# Antibody Fv variants against a Clostridium plasmid stabilization protein

The target was a plasmid stabilization protein from an unclassified Clostridium, possibly a single domain of it.

Target sequence: MAKNKYTIKYTETFVNQFNNILKYFIYKLQNKIAAENLYEEVIKEIEKRSEYPESFEKYNSKKKRKNTYYRIYVKNYTIFYTIKDNAMEVRRILSSRRNFDKLI

Starting Fv, numbered sequentially along the heavy (H:) and light (L:) chains: VH: QVQLKQSGPGLVQPSQSLSITCTVSGFSLTRYNVHWVRQSPGKGLEWLGVINSDDLIFYNTPFTSRLSINKDNSKSQVFFKMNSLQSNDTAIYYCARRGLLPVSGLDYWGQGTLVTVSA VL: DILLTQSPVILSVSPGERVSFSCRASQSVSKRLHWYQQRTNGSPRLLIKYATTLADGIPSRFSGSGSGTDFTLSINSVESEDIADYYCQQASLTSMTFGAGTKLELK

This is the structural model for those sequences.
């Protein structure tokens, strides 16, 4: 299959959430290796998904949403993205145990 | 447009202190980390430290005892101070912005401040 | 600390030639490897981020490849404005290190 055509964009909310998760590993848990591994897995899975972002299961929210959300699972985290105008916009990264309808 | 403009002295006497102000425009210090890097003939490019958007500060280990980084978010200024300079501290000192994602590259650099420590 | 070894120290080329720059890390850095260009009297400029992605505004004649410990920066047809020093850099979440650089010069 050809290389993906989708531009990856990151929202400020995603960046802040991701940074906070990584800071928790580095400073509270004092585990830089786990933080680096999580970072690499998240970026790798986002890049991989950008090849065929529309081919994956949609997040079926109970609330009405302006845009369709898709999910990527990485370790204990769920990454939410939307697709618009050949762009994959990565919007949230949350613990998979959270109530996503309230948080996204 | 994103810019980082540096001030500070050119010539420093041995054992004195170096102070450089990095004034940023086109972005907020509450969103981006600012790093300090120096470049010398002997050691090339050498990372010195960072002040994060959330005010957390890290220094490269050899510099921890003599380096101080601070900032004023409202003035868009980052302050670099290094004490007890010796001749091997002669270098060009840069401030640089890191991209938003963790472990991003340094996407915008100041013009550099040449610091010469007299022998 | 992660050491980055760049080779060769100097590359001599004529315009239009293809060139490659090598950067080897002392341990795996995955794709956390960035490349910079520095022209005479200039500040470093980000060229390639995350081993393979062109930074904004960088011409497509530049490309990057590699993962883990072995990385390559390539220019498929050198232009006179490409005469500069080239540096690789690895980043951890709290620190970073740079290679010693490769000088690209005219024959």
């Amino acid at each position: 299959m050809a290389k993906n055509k989708y531009t990856i964009k990151y929202t400020e909310t995603f960046v802040n959430q991701f940074n906070n998760i990584l800071k928790y590993f580095i400073y509270k848990l004092q585990n830089k290796i786990a933080a680096e591994n999580l970072y690499e897995e998240v970026i790798k899975e986002i890049e991989k998904r950008s090849e065929y972002p529309e081919s994956f299961e949609k997040y079926n929210s109970k609330k009405k949403r302006k845009n369709t959300y898709y999910r990527i699972y990485v370790k204990n985290y769920t990454i939410f993205y939307t697709i618009k105008d050949n762009a994959m916009e990565v919007r949230r990264i949350l613990s998979s145990r959270r109530n996503f309808d309230k948080l996204i | 447009q994103v810019q980082l403009k540096q001030s500070g002295p050119g010539l420093v006497q041995p054992s004195q202190s170096l102070s450089i102000t990095c004034t940023v425009s086109g972005f907020s210090l509450t969103r981006y980390n600012v790093h300090w890097v120096r470049q010398s003939p002997g050691k090339g490019l050498e990372w010195l430290g960072v002040i994060n958007s959330d005010d957390l500060i890290f220094y490269n280990t050899p510099f921890t005892s003599r380096l101080s980084i601070n900032k004023d978010n409202s003035k868009s200024q980052v302050f670099f101070k290094m004490n007890s300079l010796q001749s091997n501290d002669t270098a060009i000192y840069y401030c640089a912005r890191r991209g938003l994602l963790p472990v991003s590259g340094l996407d915008y650099w100041g013009q550099g401040t040449l610091v010469t420590v007299s022998a | 600390d992660i050491l980055l070894t760049q080779s060769p120290v100097i590359l001599s080329v004529s315009p239009g030639e293809r060139v490659s720059f090598s950067c080897r890390a002392s341990q795996s850095v995955s794709k956390r490897l960035h490349w910079y260009q520095q022209r005479t009297n200039g500040s470093p400029r980000l060229l390639i981020k995350y081993a393979t992605t062109l930074a904004d505004g960088i011409p497509s004649r530049f490309s990057g490849s590699g993962s883990g410990t072995d990385f390559t920066l390539s220019i498929n047809s050198v232009e006179s404005e490409d005469i500069a020093d080239y540096y690789c850099q690895q980043a951890s979440l709290t620190s970073m290190t740079f290679g010693a650089g490769t000088k690209l010069e005219l024959k």

All structures and binding outcomes reported here were computed, and none was measured.

## Contacts around target Tyr27, Tyr39 and Glu40

Step 1 changed L:Ser30 to Thr in CDR-L1 and was predicted to be neutral. Both residues packed against target Glu40 and hydrogen-bonded to it. Threonine retains the hydroxyl, and its extra methyl group apparently added little. The starting design remained the parent sequence, the best so far and the basis for each comparison.

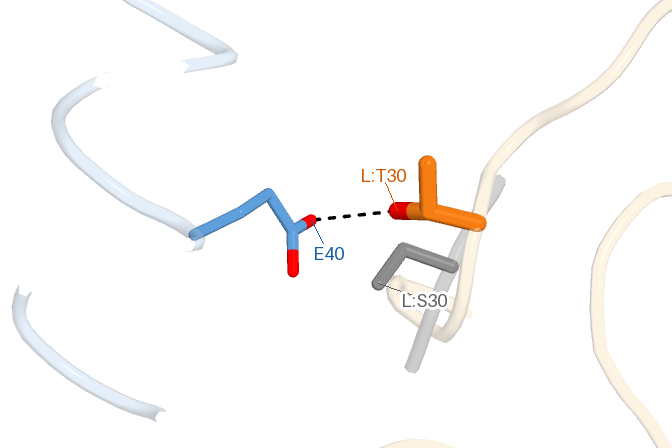
L:Ser30 to Thr beside Glu40, with the old side chain in gray, the new one in orange and target residues in blue. Here and below, any dashes link polar atoms that lie close in one sampled model; the discussion ignores those that don't recur across predictions.

In step 2, H:Pro102 to Lys was predicted to be deleterious. This CDR-H3 proline had rested against target Asn19, Leu22 and Tyr39, with a backbone hydrogen bond to Tyr39. The variant could not be docked reliably. A flexible, charged side chain probably suited this largely nonpolar site less well than the compact ring, and it was not kept.

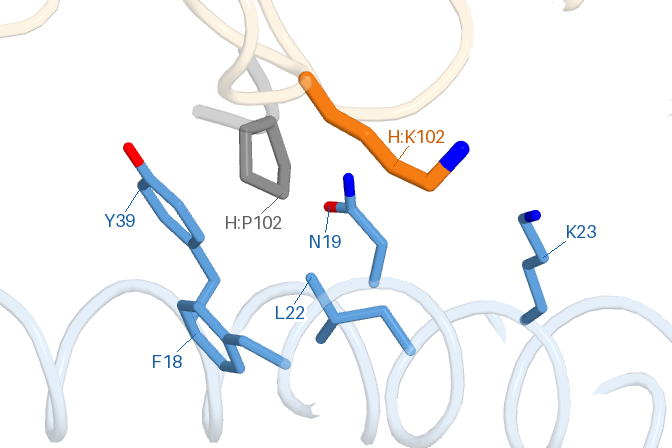
H:Pro102 to Lys, with target Phe18, Asn19, Leu22, Lys23 and Tyr39.

A deleterious effect was also predicted for step 3, L:Thr94 to Asn in CDR-L3. The threonine had only grazed target Lys32, and the variant's placement was uncertain, so the contacts offered no clear explanation. Threonine was retained.

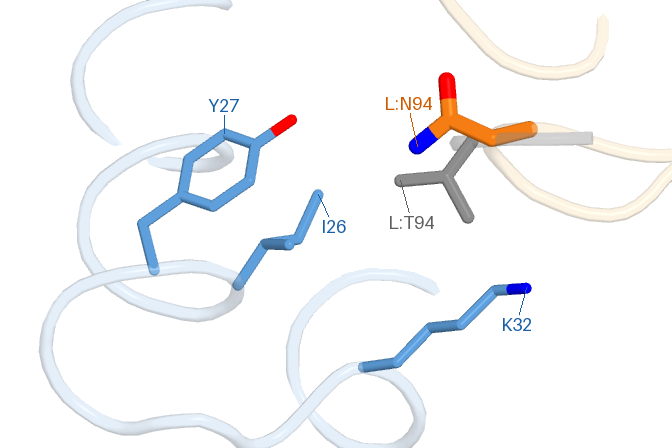
L:Thr94 to Asn, with target Ile26, Tyr27 and Lys32.

Step 4, H:Phe58 to Trp in CDR-H2, was predicted to be neutral. The phenylalanine had lain against target Tyr27. No dependable model showed whether the larger ring did the same, and the parent sequence stood.

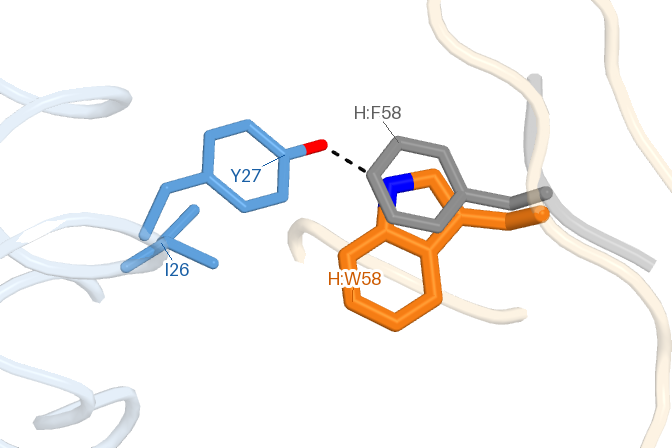
H:Phe58 to Trp, with target Ile26 and Tyr27.

Step 5 changed H:Pro102 to Arg, which was predicted to be deleterious and was discarded. As with lysine, no reliable arrangement replaced the proline's contacts with target Asn19, Leu22 and Tyr39. The two results suggested that this site had little tolerance for long, cationic side chains.

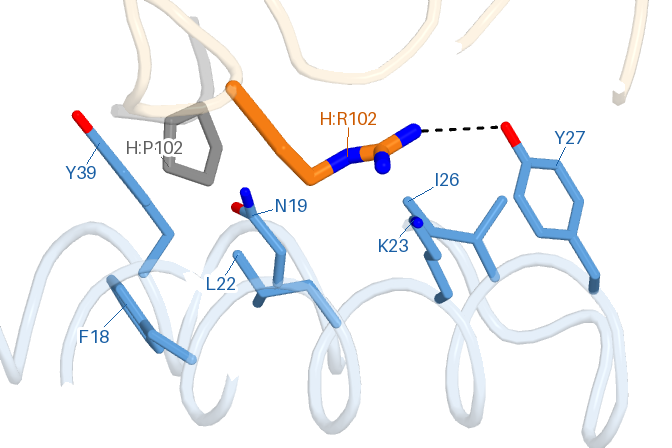
H:Pro102 to Arg, with target residues including Leu22, Lys23 and Tyr39.

Step 6 combined H:Phe58 to Gln with L:Ser92 to Glu, and the pair was predicted to be neutral. The glutamine exchanged ring packing on target Tyr27 for a hydrogen bond. In CDR-L3, where serine had scarcely reached target Glu36, the glutamate formed a salt bridge with Lys32 but lay close to the like charge of Glu36. Attraction and repulsion may have offset each other. Neither change was adopted.

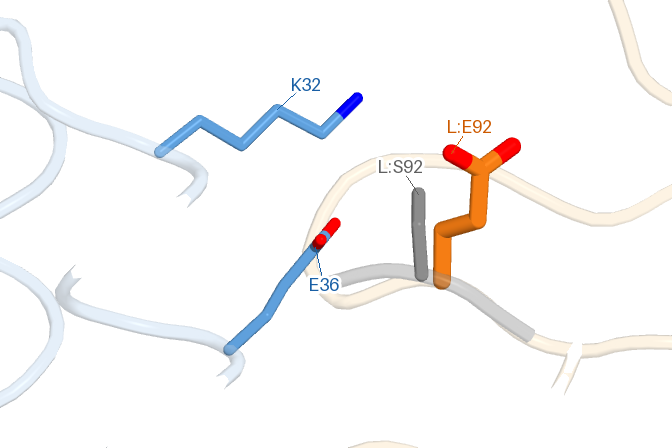
L:Ser92 to Glu, with target Lys32 and Glu36.

In step 7, L:Arg32 to Ser together with L:Thr94 to Ser was predicted to be deleterious. The CDR-L1 arginine had packed on target Tyr39 and Glu40 and formed a salt bridge with Glu40, whereas the threonine had only brushed Lys32. Serine has neither arginine's reach nor its charge, but the variant had no trustworthy model and the two effects could not be separated. Both changes were dropped.

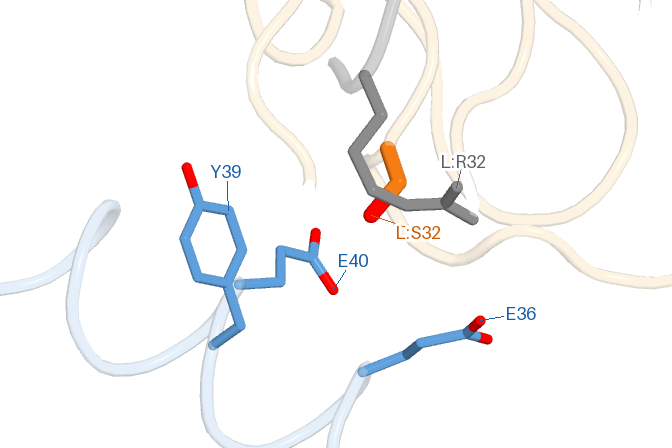
L:Arg32 to Ser, with target Glu36, Tyr39 and Glu40.

For step 8, L:Lys31 to Ile in CDR-L1, the prediction was again deleterious, and the lysine stayed. It had made only marginal contact with target Glu40, and the variant's position was unresolved. Losing a positive charge near that glutamate may have mattered, although the contacts did not establish this.

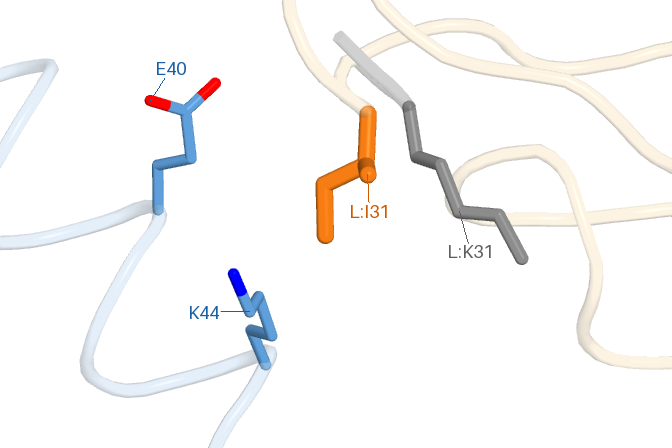
L:Lys31 to Ile, with target Glu40 and Lys44.

## CDR-H3 and CDR-L3 near target Val15 and Lys32

Step 9 changed H:Leu100 to Arg in CDR-H3 and was predicted to be beneficial. The leucine had barely reached target Val15 and Asn19. Arginine packed against Val15 and formed a salt bridge with Glu12, so its length probably let it serve both a nonpolar patch and the polar surface beside it. This variant became the parent sequence.

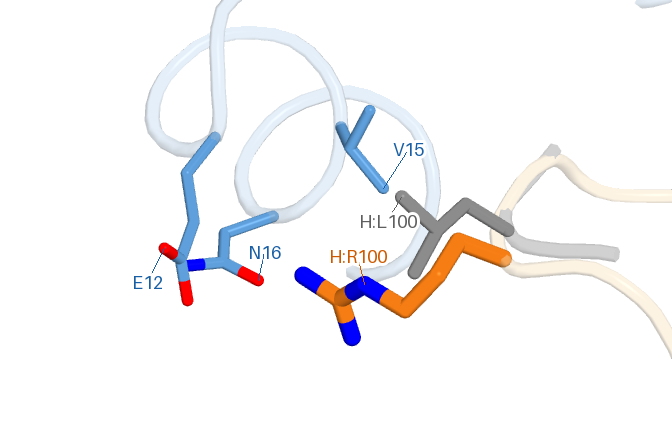
H:Leu100 to Arg, with target Glu12, Val15 and Asn16.

Step 10 applied L:Thr94 to Asn to the new parent sequence, where it was predicted to be strongly deleterious. The threonine now packed against target Lys32, and the variant again lacked a credible binding geometry. Asparagine is more polar and unbranched at the beta carbon, which may have impaired packing or the loop's shape. The change was rejected.

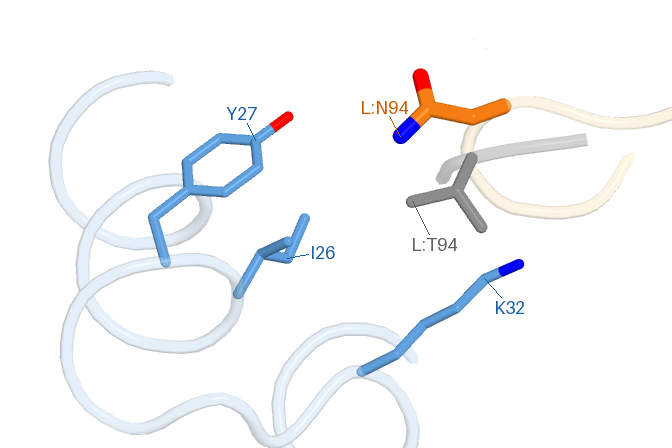
L:Thr94 to Asn in the H:Arg100 background, with target Ile26, Tyr27 and Lys32.

## CDR-H2 near target Lys23 and Tyr27

In step 11, H:Phe58 to Leu was predicted to be strongly beneficial and was carried forward. Phenylalanine had packed on target Tyr27, yet leucine touched Tyr27 and Lys32 only lightly, so its own contacts did not explain the gain. Elsewhere, H:Asp54 gained packing on target Lys23, and H:Arg100 gained a backbone hydrogen bond to Asn19. A smaller nonpolar residue may have let the heavy chain settle more favorably.

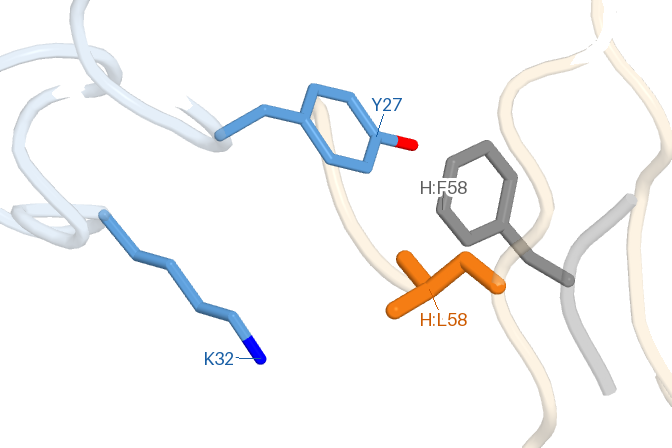
H:Phe58 to Leu, with target Tyr27 and Lys32.

Step 12 paired H:Asn52 to Asp with H:Leu56 to Tyr and was predicted to be beneficial. H:Asp52 traded the asparagine's hydrogen bond to target Tyr27 for a salt bridge with Lys23. H:Tyr56 packed on Tyr27, whereas leucine had contacted both Tyr27 and Lys23. H:Ser53 also gained a hydrogen bond to Lys23 and L:Leu93 gained packing on Tyr39, while H:Asp54 lost its packing on Lys23. Charge pairing and aromatic contact could each have contributed, and both changes entered the parent sequence.

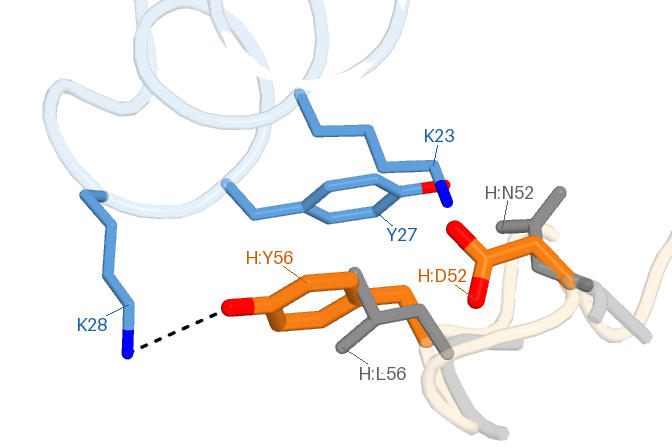
H:Asn52 to Asp and H:Leu56 to Tyr, with target Lys23, Tyr27 and Lys28.

The combination in step 13, H:Asp52 to Glu and H:Ile57 to Val, was predicted to be deleterious. Glutamate preserved the salt bridge with target Lys23, while valine lost the isoleucine's faint contact with Tyr27. Farther away, L:Ser92 and L:Leu93 lost their hydrogen bonds to Glu36, and L:Leu93 its packing on Tyr39. Either change might have shifted the Fv on the target, and neither was kept.

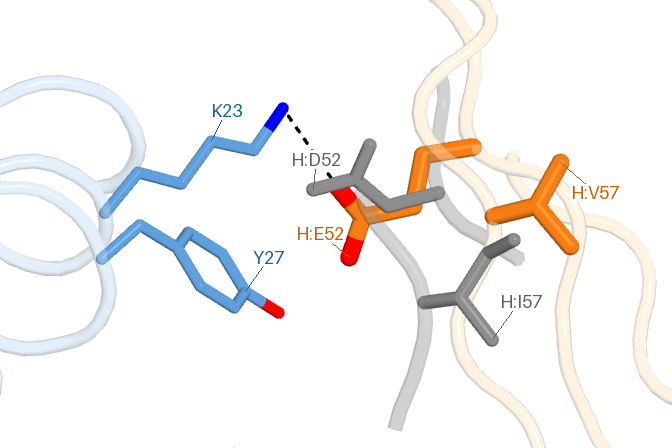
H:Asp52 to Glu and H:Ile57 to Val, with target Lys23 and Tyr27.

## The target's helical surface from Val15 to Glu40

Step 14, H:Arg100 to Asp, was predicted to be strongly deleterious. In this parent sequence, arginine packed on target Val15 and hydrogen-bonded to Asn16, with a backbone hydrogen bond to Asn19. Aspartate merely skimmed Val15 and Asn19, although H:Pro102 regained its backbone bond to Tyr39. The short acid probably lacked the necessary reach, and its charge was ill suited to the vicinity of Glu12. Arginine was retained.

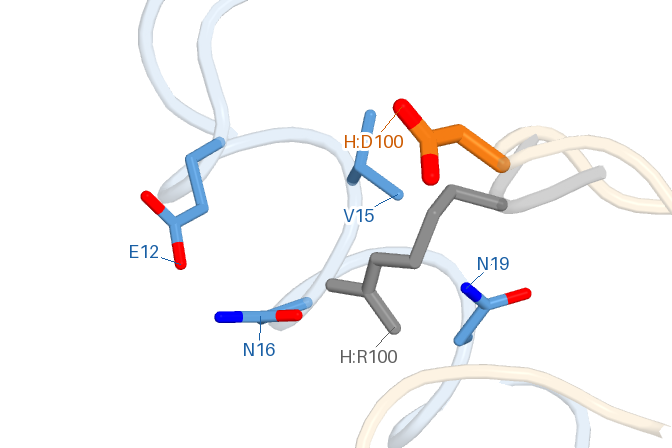
H:Arg100 to Asp, with target Glu12, Val15, Asn16 and Asn19.

Changing H:Tyr56 to Val in step 15 was predicted to be deleterious, so tyrosine stayed. Valine still packed on target Tyr27, but L:Arg32 lost its packing on Glu40, and L:Ser92 and L:Leu93 lost their hydrogen bonds to Glu36. The broader aromatic side chain may have helped hold the Fv in an orientation that also suited the light chain.

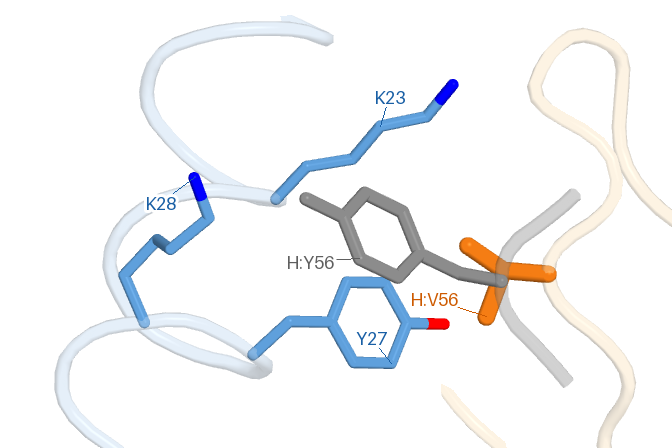
H:Tyr56 to Val, with target Lys23, Tyr27 and Lys28.

Step 16 introduced H:Pro102 to Ser and L:Arg32 to Phe, together predicted to be deleterious. Serine hydrogen-bonded to target Asn19 and still packed on Tyr39, but lacked the proline's contacts with Phe18 and Leu22. Phenylalanine packed on Tyr39, Glu40 and Ile43 without the arginine's salt bridge to Glu40. New hydrogen bonds from L:Thr94 to Glu36 apparently did not compensate. The cost could not be assigned to either change, and both were discarded.

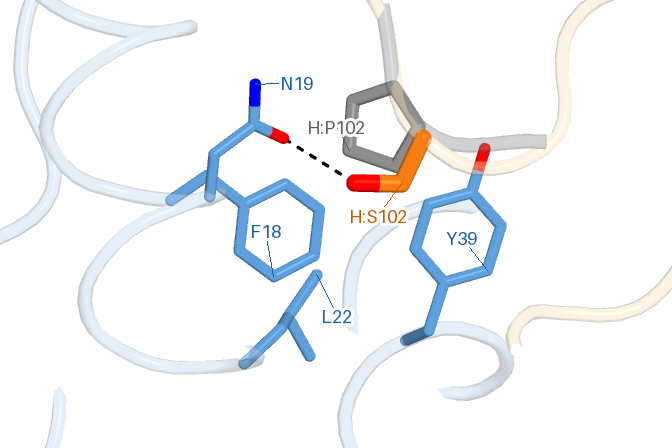
H:Pro102 to Ser, with target Phe18, Asn19, Leu22 and Tyr39.

A strongly deleterious effect was predicted for step 17, L:Leu93 to Lys. This CDR-L3 leucine had nestled among target Leu22, Ile26, Ala35, Glu36 and Tyr39, with a backbone hydrogen bond to Glu36. The variant could not be positioned with confidence and was not kept. Burying a charge in this mostly hydrophobic site was probably costly, despite the neighboring glutamate.

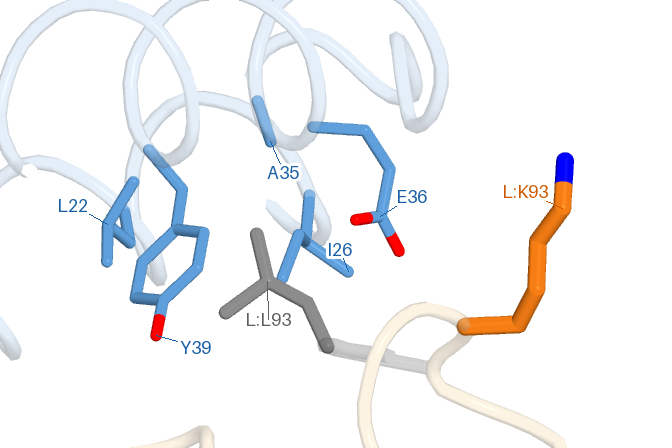
L:Leu93 to Lys, laid onto the parent sequence's pose, with target Leu22, Ile26, Ala35, Glu36 and Tyr39.

In step 18, H:Arg100 to Leu combined with L:Arg32 to Trp was predicted to be strongly deleterious. Leucine kept the backbone hydrogen bond to target Asn19 but lost the contacts with Val15 and Asn16. Tryptophan packed on Tyr39 and Ile43 and gave up the salt bridge and packing with Glu40, while H:Pro102 regained its backbone bond to Tyr39. Step 9 suggested that the reversion to leucine accounted for some of the loss, but the tryptophan's share was unknown. Neither change was adopted.

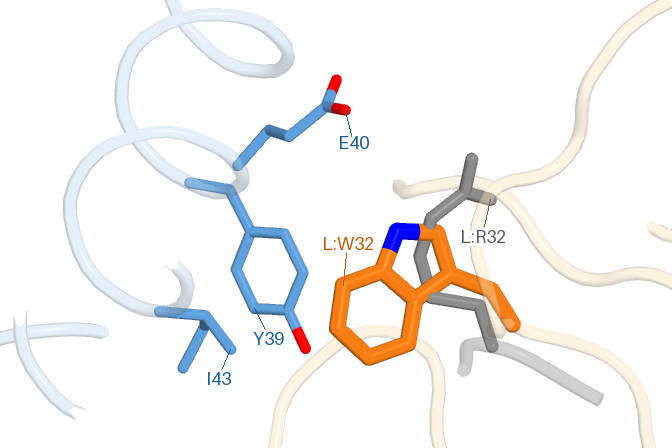
L:Arg32 to Trp, with target Tyr39, Glu40 and Ile43.

## Interface preferences of the target

The best design came from step 12 and carried H:Asn52 to Asp, H:Leu56 to Tyr, H:Phe58 to Leu and H:Leu100 to Arg, with the light chain unchanged. It was predicted to bind far better than the starting Fv, and its modelled interface was of moderate confidence.

Best design: VH: QVQLKQSGPGLVQPSQSLSITCTVSGFSLTRYNVHWVRQSPGKGLEWLGVIDSDDYILYNTPFTSRLSINKDNSKSQVFFKMNSLQSNDTAIYYCARRGRLPVSGLDYWGQGTLVTVSA VL: DILLTQSPVILSVSPGERVSFSCRASQSVSKRLHWYQQRTNGSPRLLIKYATTLADGIPSRFSGSGSGTDFTLSINSVESEDIADYYCQQASLTSMTFGAGTKLELK

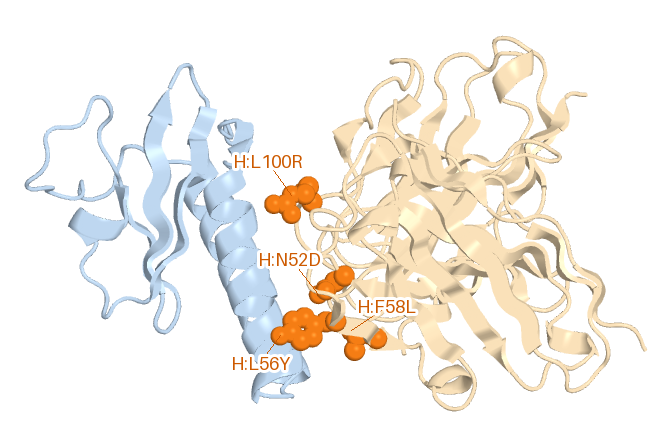
The whole complex, with the target in pale blue, the Fv in pale orange and side chains that differ from the start as orange spheres.

The predictions favored nonpolar side chains at the center of the interface: H:Pro102 against target Phe18, Leu22 and Tyr39, and L:Leu93 against Leu22, Ile26, Ala35 and Tyr39. H:Leu101 and H:Val103, never varied, extended this packing to Tyr10 and Tyr39. Target Tyr27 was best served by an aromatic H:Tyr56 beside a smaller, aliphatic H:Leu58, and L:Thr94 lay against Ile26 and Lys32.

Around this center, the favored design offered complementary polar groups. H:Asp52, H:Ser53 and H:Asp54 engaged target Lys23, H:Arg31 paired with Glu12, L:Arg32 paired with Glu40, and L:Ser92 hydrogen-bonded to Glu36. The long side chain of H:Arg100 spanned Val15 and Asn16.

The predictions argued against positive charges at H:102 and L:93, aspartate or leucine at H:100, valine at H:56, isoleucine at L:31 and asparagine at L:94. Every variant lacking L:Arg32 was also disfavored, although each carried a second change.